The target is a protein from Enterobacteriaceae that contains a phage integrase N-terminal SAM-like domain. Its site is a mostly helical patch near the start of the chain, where nonpolar side chains lie alongside a few charged ones.

Target sequence: MRASLLASLPYMMAEPTAFRWLCLQESLLKAPNTVEAYARGIDDWLRFCRQNDVSPTEASREILALYVRHLNISRNLAAASLRHRLTIVRWHCCK

The starting design is a 91-residue minibinder: NKLEEHEKFLDAARKVIMERAKSQGLEKYEKTFEKLFDEFKKALKKGPKAMKKVLKKAQKFLESLEDKDPKGAAIAEKMILYMKYMIAEAQ

Predicted complex (target, then binder):
Amino acid sequence: MRASLLASLPYMMAEPTAFRWLCLQESLLKAPNTVEAYARGIDDWLRFCRQNDVSPTEASREILALYVRHLNISRNLAAASLRHRLTIVRWHCCK
Amino acid sequence: NKLEEHEKFLDAARKVIMERAKSQGLEKYEKTFEKLFDEFKKALKKGPKAMKKVLKKAQKFLESLEDKDPKGAAIAEKMILYMKYMIAEAQ
């Protein structure tokens, strides 16, 4: 993971459990671009949580579904961004 | 340029740790955290060996908090996590 990228992701940086999980992915020899995509995805999720007064570590299945719906409507994300959404679910489950 | 990137990350990490300490009423440790971050920032210019010496100081601080102040220990662990990342990037 590039240090300059991480410094530019304020919501991810403020959540040490997310940073710890990203370091774990790196130690498991995940590709650098993959781990960086995870970092961006988690930062965007944490921004959504902050804007909606949702605890990111206690998000329900309903809140995760709301976030996915928000991405589809507001961000017009292509199917290729499905990995981004799965990263958030995976991190949340492994926290 | 790489040094500049590492300094930006360290400054971001410092802000996270200092804000967490203040929010949890742990102002009594702020001077120690600031000192360790200052030493680590200087060590960035010297390389991984100097950085590891500062990491050892941070680990001793964590050890002094274990079983005595769990909230302080948890914050020290996060600081150490950021330092370990920086050392790995420097190698």

The binder meets the site with helices 1 and 4. Each mutant is built on the current lead, the best design so far, and compared with it. All structures and binding outcomes here are computed predictions, and none comes from an experiment.

## Mutant 1: V16E/Y85E

With V16E/Y85E, predicted affinity is lower. In the starting design, Val16 on helix 1 rests against the target's Met13 and Ala14. Tyr85 on helix 4 covers target Leu6 and Phe19 and hydrogen-bonds to the backbone of Met1. The mutant cannot be placed reliably, so its contacts are unknown, but both swaps put a charge against nonpolar surface, where shedding water is probably costly.

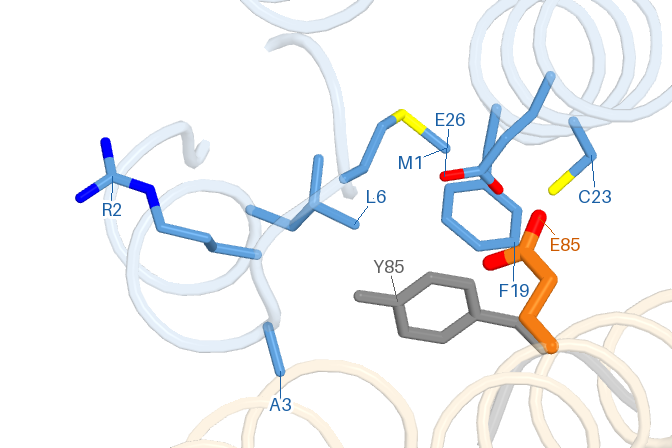
Y85E overlaid on the lead's pose near target Met1, Leu6 and Phe19, with the old side chain gray, the new one orange and target residues blue. These views use one predicted model apiece and draw its polar contacts as dashes; the text goes by what most predictions agree on, which may be fewer bonds.

## Mutant 2: A12Y/L81E

The pair A12Y/L81E is predicted to destabilize the complex. Ala12 on helix 1 sits against target Ala7, while Leu81 on helix 4 leans on target Phe19 and Arg20. No dependable pose emerges. Tyrosine may be too large for alanine's space, or glutamate may suit the Phe19 ring poorly, even with an arginine nearby.

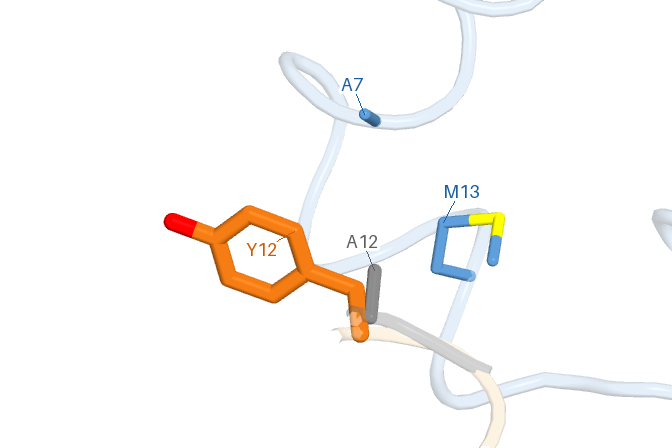
A12Y laid onto the lead's pose, beside target Ala7 and Met13.

## Mutant 3: A13I

A13I, a single swap on helix 1, reduces predicted binding. The binder's Ala13 only grazes the target's Met13, and the mutant's placement is uncertain. A branched side chain might crowd this spot, but so slight a contact does not really explain the loss.

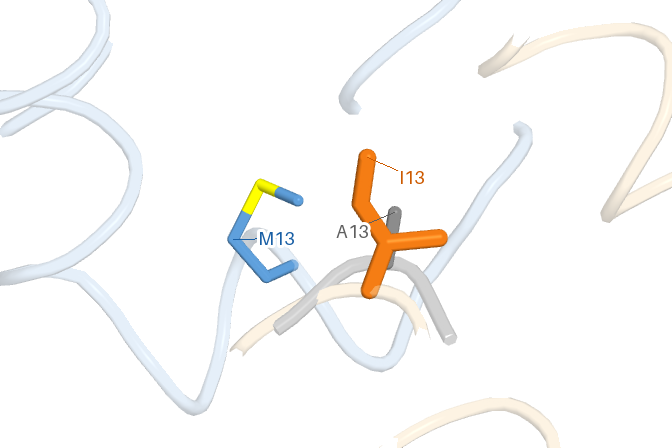
A13I next to target Met13.

## Mutant 4: F9N/Y82N

F9N/Y82N is computed to be unfavorable. Phe9 on helix 1 nestles among target Ala3, Leu6, Met13 and Phe19. Tyr82 on helix 4 also meets Phe19 and hydrogen-bonds to the Met13 backbone. The new contacts are unresolved, but two small, polar asparagines are unlikely to replace the surface of two aromatic rings.

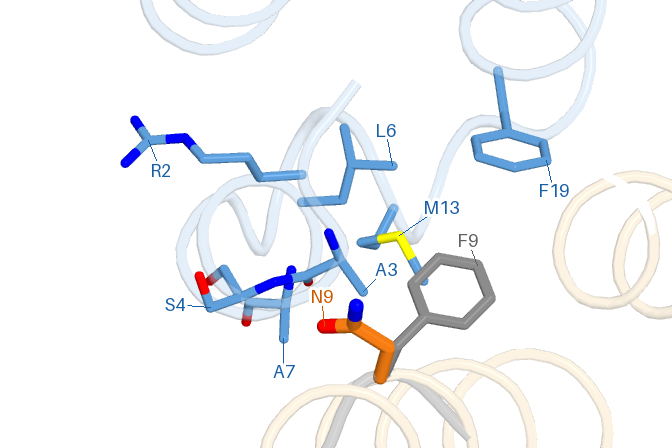
F9N superimposed on the lead's pose, among target Ala3, Leu6, Met13 and Phe19.

## Mutant 5: K78L

Predicted affinity is higher with K78L. On helix 4, the old lysine and the new leucine both lie against target Pro16. Elsewhere, the binder's Tyr82 gains a nonpolar contact with target Met13, while its Val16 loses one. A plausible reading is that proline's hydrocarbon ring prefers an uncharged neighbor. This mutant becomes the current lead.

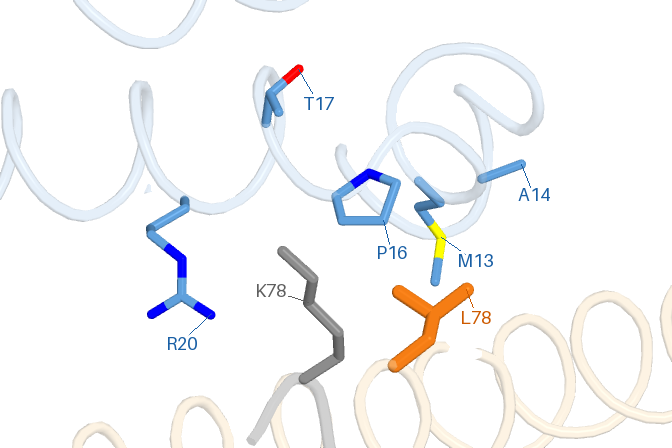
K78L with target Pro16 and nearby Met13, Ala14, Thr17 and Arg20.

## Mutant 6: F9Q/A12F

F9Q/A12F sharply reduces predicted binding. In the current lead, Phe9 fills its nonpolar niche, and Ala12 touches target Ala7 and Met13. The mutant has no trustworthy pose. Glutamine brings a polar amide into the niche and phenylalanine needs much more room than alanine, so either swap could be responsible.

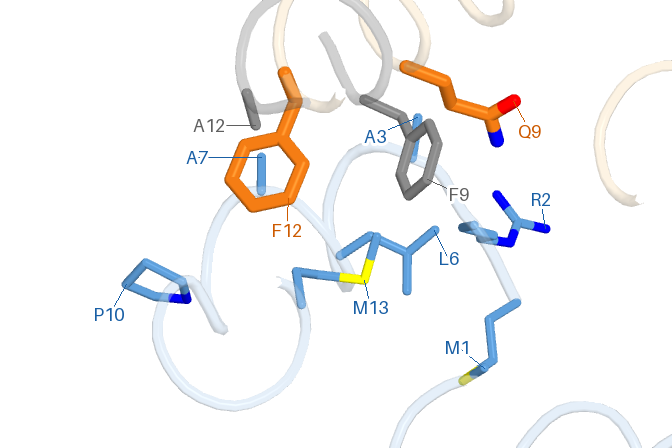
F9Q/A12F facing target Ala3, Leu6, Ala7 and Met13.

## Mutant 7: L81N/Y82L

Together, L81N/Y82L are predicted to destabilize the complex greatly. The lead's Leu81 spans target Pro16, Phe19 and Arg20, and its Tyr82 contacts Met13 and Phe19. Where the replacements settle is unclear. Leucine has no hydroxyl to offer the Met13 backbone, however, and asparagine would probably leave Phe19 less well covered.

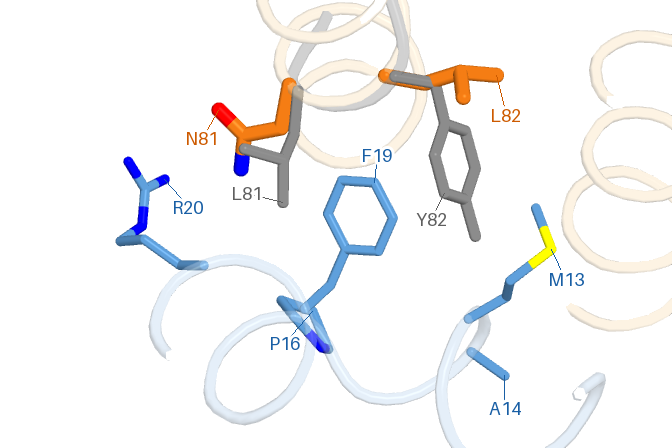
L81N/Y82L overlaid on the lead's pose, with target Met13, Pro16, Phe19 and Arg20.

## Mutant 8: F9E

On its own, F9E gives much lower predicted affinity. This isolates the binder's Phe9, whose ring touches target Ala3, Leu6, Met13 and Phe19. Although the mutant yields no reliable structure, the likely problem is that none of those side chains can compensate a buried negative charge, and the ring's close fit is lost too.

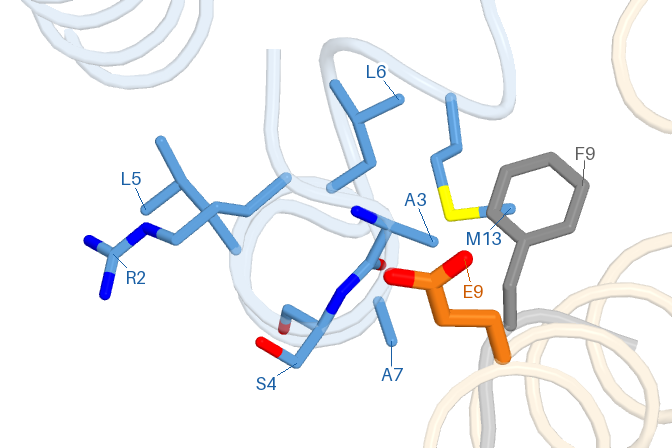
F9E placed on the lead's pose, near target Ala3, Leu6 and Met13.

## Mutant 9: E5G/F9K

The swaps E5G/F9K are computed to be strongly unfavorable. Glu5 on helix 1 lies against target Ser4, one turn from the binder's Phe9, and neither replacement can be located with confidence. A positive charge seems no more welcome at position 9 than a negative one, though glycine may contribute by removing a side chain and loosening the helix.

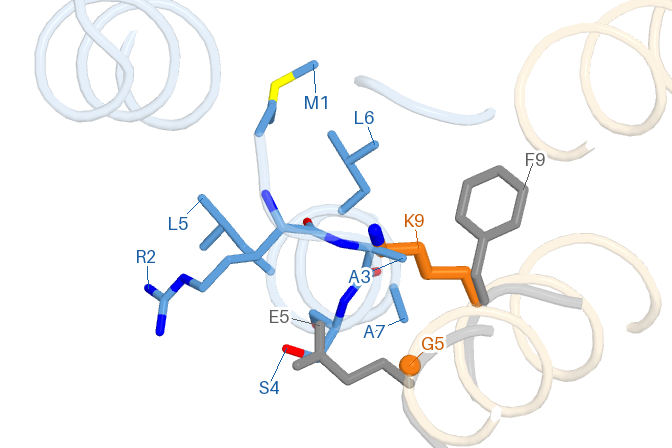
E5G/F9K laid onto the lead's pose, alongside target Ala3, Ser4 and Leu6.

## Mutant 10: A12F/Y82Q

Predicted binding is greatly reduced by A12F/Y82Q. The binder's Ala12 fits against target Ala7 and Met13, where a ring may clash. Its Tyr82 combines a hydrogen bond with aromatic contact to target Met13 and Phe19, and glutamine could at best supply the bond. With both changed and no settled pose, the causes cannot be separated.

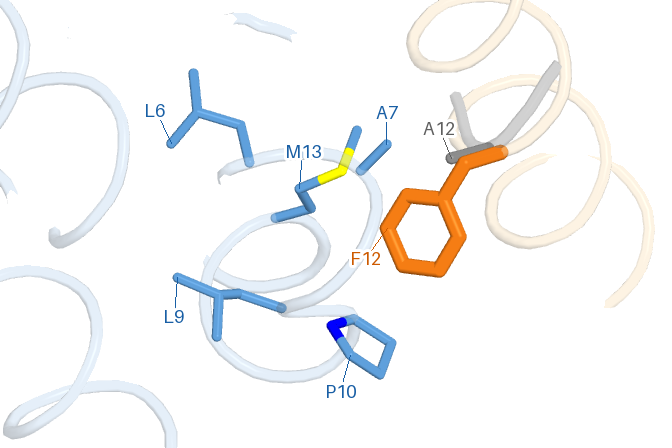
A12F superimposed on the lead's pose, near target Ala7, Pro10 and Met13.

## Mutant 11: F9M/L81I

For F9M/L81I, predicted affinity is lower. The lead's Phe9 and Leu81 reach target Phe19 from different helices, and the mutant's contacts are uncertain. Both replacements are nonpolar, which suggests that shape matters as well: methionine is flexible where phenylalanine is flat and rigid, and isoleucine branches closer to the backbone than leucine.

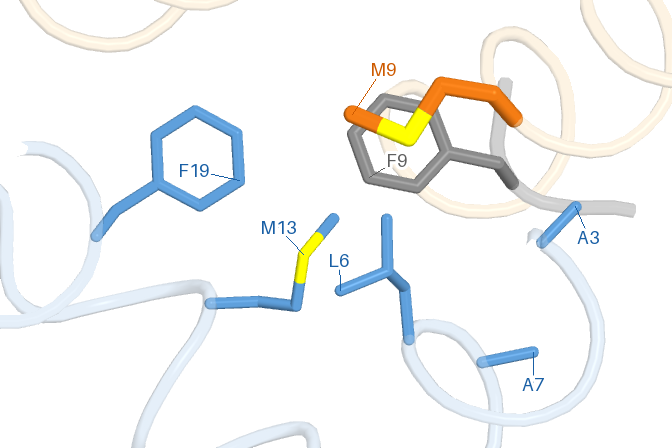
F9M among target Ala3, Leu6, Ala7, Met13 and Phe19.

## Mutant 12: K8R/Y85W

K8R/Y85W is predicted to stabilize the complex substantially. Trp85 gives up tyrosine's hydrogen bond to the target's Met1 backbone but keeps the contacts with Leu6 and Phe19. It also reaches across target Met1, Ala3 and Cys23 and hydrogen-bonds to Glu26. On helix 1, Lys8 only brushes target Ala7, and Arg8 stays just as peripheral beside Ser4 and Ala7. Elsewhere, binder Val16 regains target Met13, and binder Arg20 picks up target Pro16.

The contacts point toward tryptophan, with its broad ring and NH donor, although neither swap is tested alone. Both are carried into the current lead.

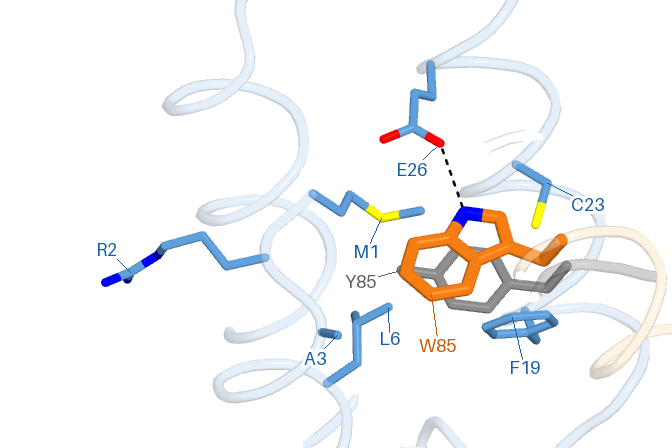
Y85W with target Met1, Ala3, Leu6, Phe19, Cys23 and Glu26.

## Mutant 13: R20V

R20V makes predicted affinity much lower. The binder's Arg20, on helix 1, hydrogen-bonds to the backbone of target Ala14 and lies along Pro16. No reliable arrangement is found for the mutant, but valine is short and has no side-chain donor, so losing that bond is a likely cause.

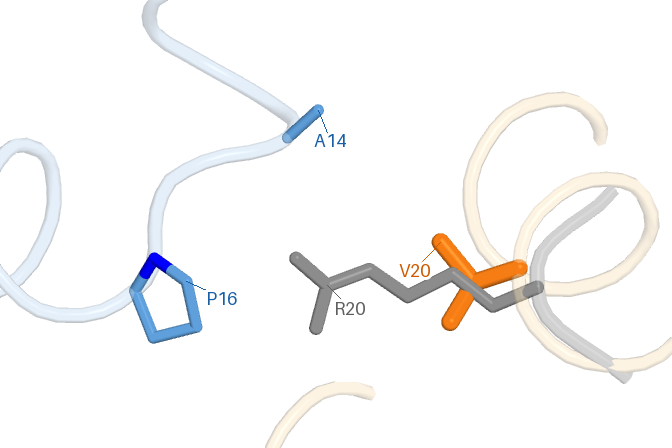
R20V overlaid on the lead's pose, beside target Ala14 and Pro16.

## Mutant 14: R20K/L78H

With R20K/L78H, predicted binding is improved. Lys20 keeps the hydrogen bond to the target's Ala14 backbone, though it loses arginine's contact with Pro16. His78 stays against target Pro16 as leucine does, and adds contact with Ala14 and a hydrogen bond to the Met13 backbone. The binder's Leu81 also gains contact with Pro16.

Histidine may suit this spot because it can cover the proline without a charge while bonding to exposed backbone, but its share of the gain is not isolated. The current lead now takes both swaps.

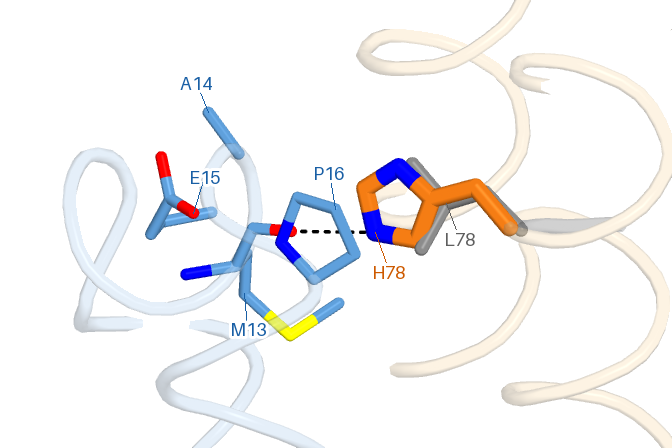
L78H beside target Met13, Ala14, Glu15 and Pro16.

## Mutant 15: L81I

L81I leaves predicted binding essentially unchanged. Leu81 touches target Pro16, Phe19 and Arg20, whereas isoleucine retains only Phe19, which may therefore be the contact that matters most. This also hints that F9M drives the loss in mutant 11, although that is built on a different lead. The current lead keeps leucine.

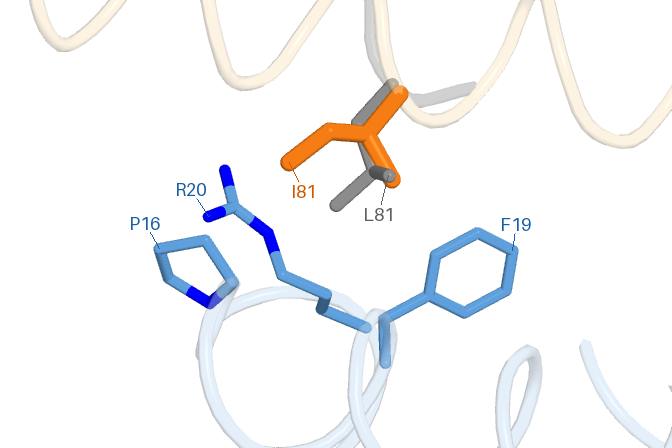
L81I facing target Pro16, Phe19 and Arg20.

## Mutant 16: A12W/L81Q

A12W/L81Q is computed to be highly unfavorable. The lead's Ala12 sits against target Ala7, and its Leu81 against Pro16, Phe19 and Arg20. The mutant's binding geometry is undetermined. As in mutant 2, bulk at position 12 arrives with polarity at 81, so crowding, lost nonpolar contact or both could be at work.

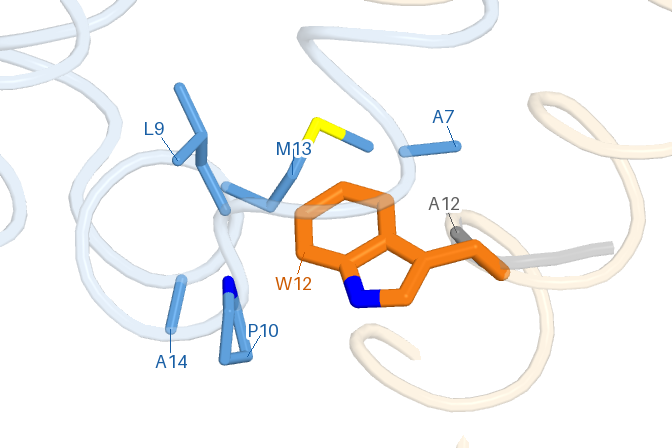
A12W laid onto the lead's pose, near target Ala7, Pro10 and Met13.

## What this target wants

The best design overall is mutant 14, which differs from the start by K8R/R20K/K78H/Y85W. Its predicted affinity is much higher than the starting design's, and its interface is modelled with confidence.

Final sequence: NKLEEHERFLDAARKVIMEKAKSQGLEKYEKTFEKLFDEFKKALKKGPKAMKKVLKKAQKFLESLEDKDPKGAAIAEHMILYMKWMIAEAQ

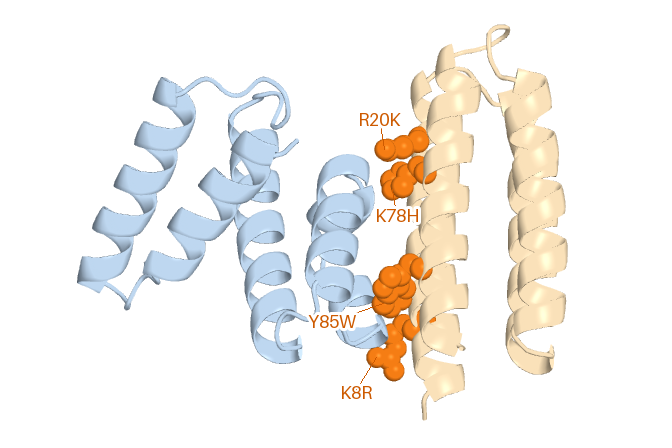
The whole final complex, with the target pale blue, the binder pale orange and side chains that differ from the start as orange spheres.

The predictions favor a nonpolar, largely aromatic core around the target's Leu6, Met13 and Phe19. On the binder, that means phenylalanine at 9, leucine or isoleucine at 81, tyrosine at 82, and tryptophan at 85, which also bonds to target Glu26. The binder's small Ala12 and Val16 complete this surface.

At the edge, they favor side chains that hydrogen-bond to the target's backbone: a long donor such as lysine or arginine at binder position 20 for Ala14, and histidine at 78 for Met13, where the ring also covers Pro16.

They disfavor a charge at binder position 9, valine at 20 and isoleucine at 13. Large rings at 12, acids at 16 or 85, polar residues at 81 and loss of the ring at 9 or 82 also look best avoided, though that evidence comes mostly from paired swaps.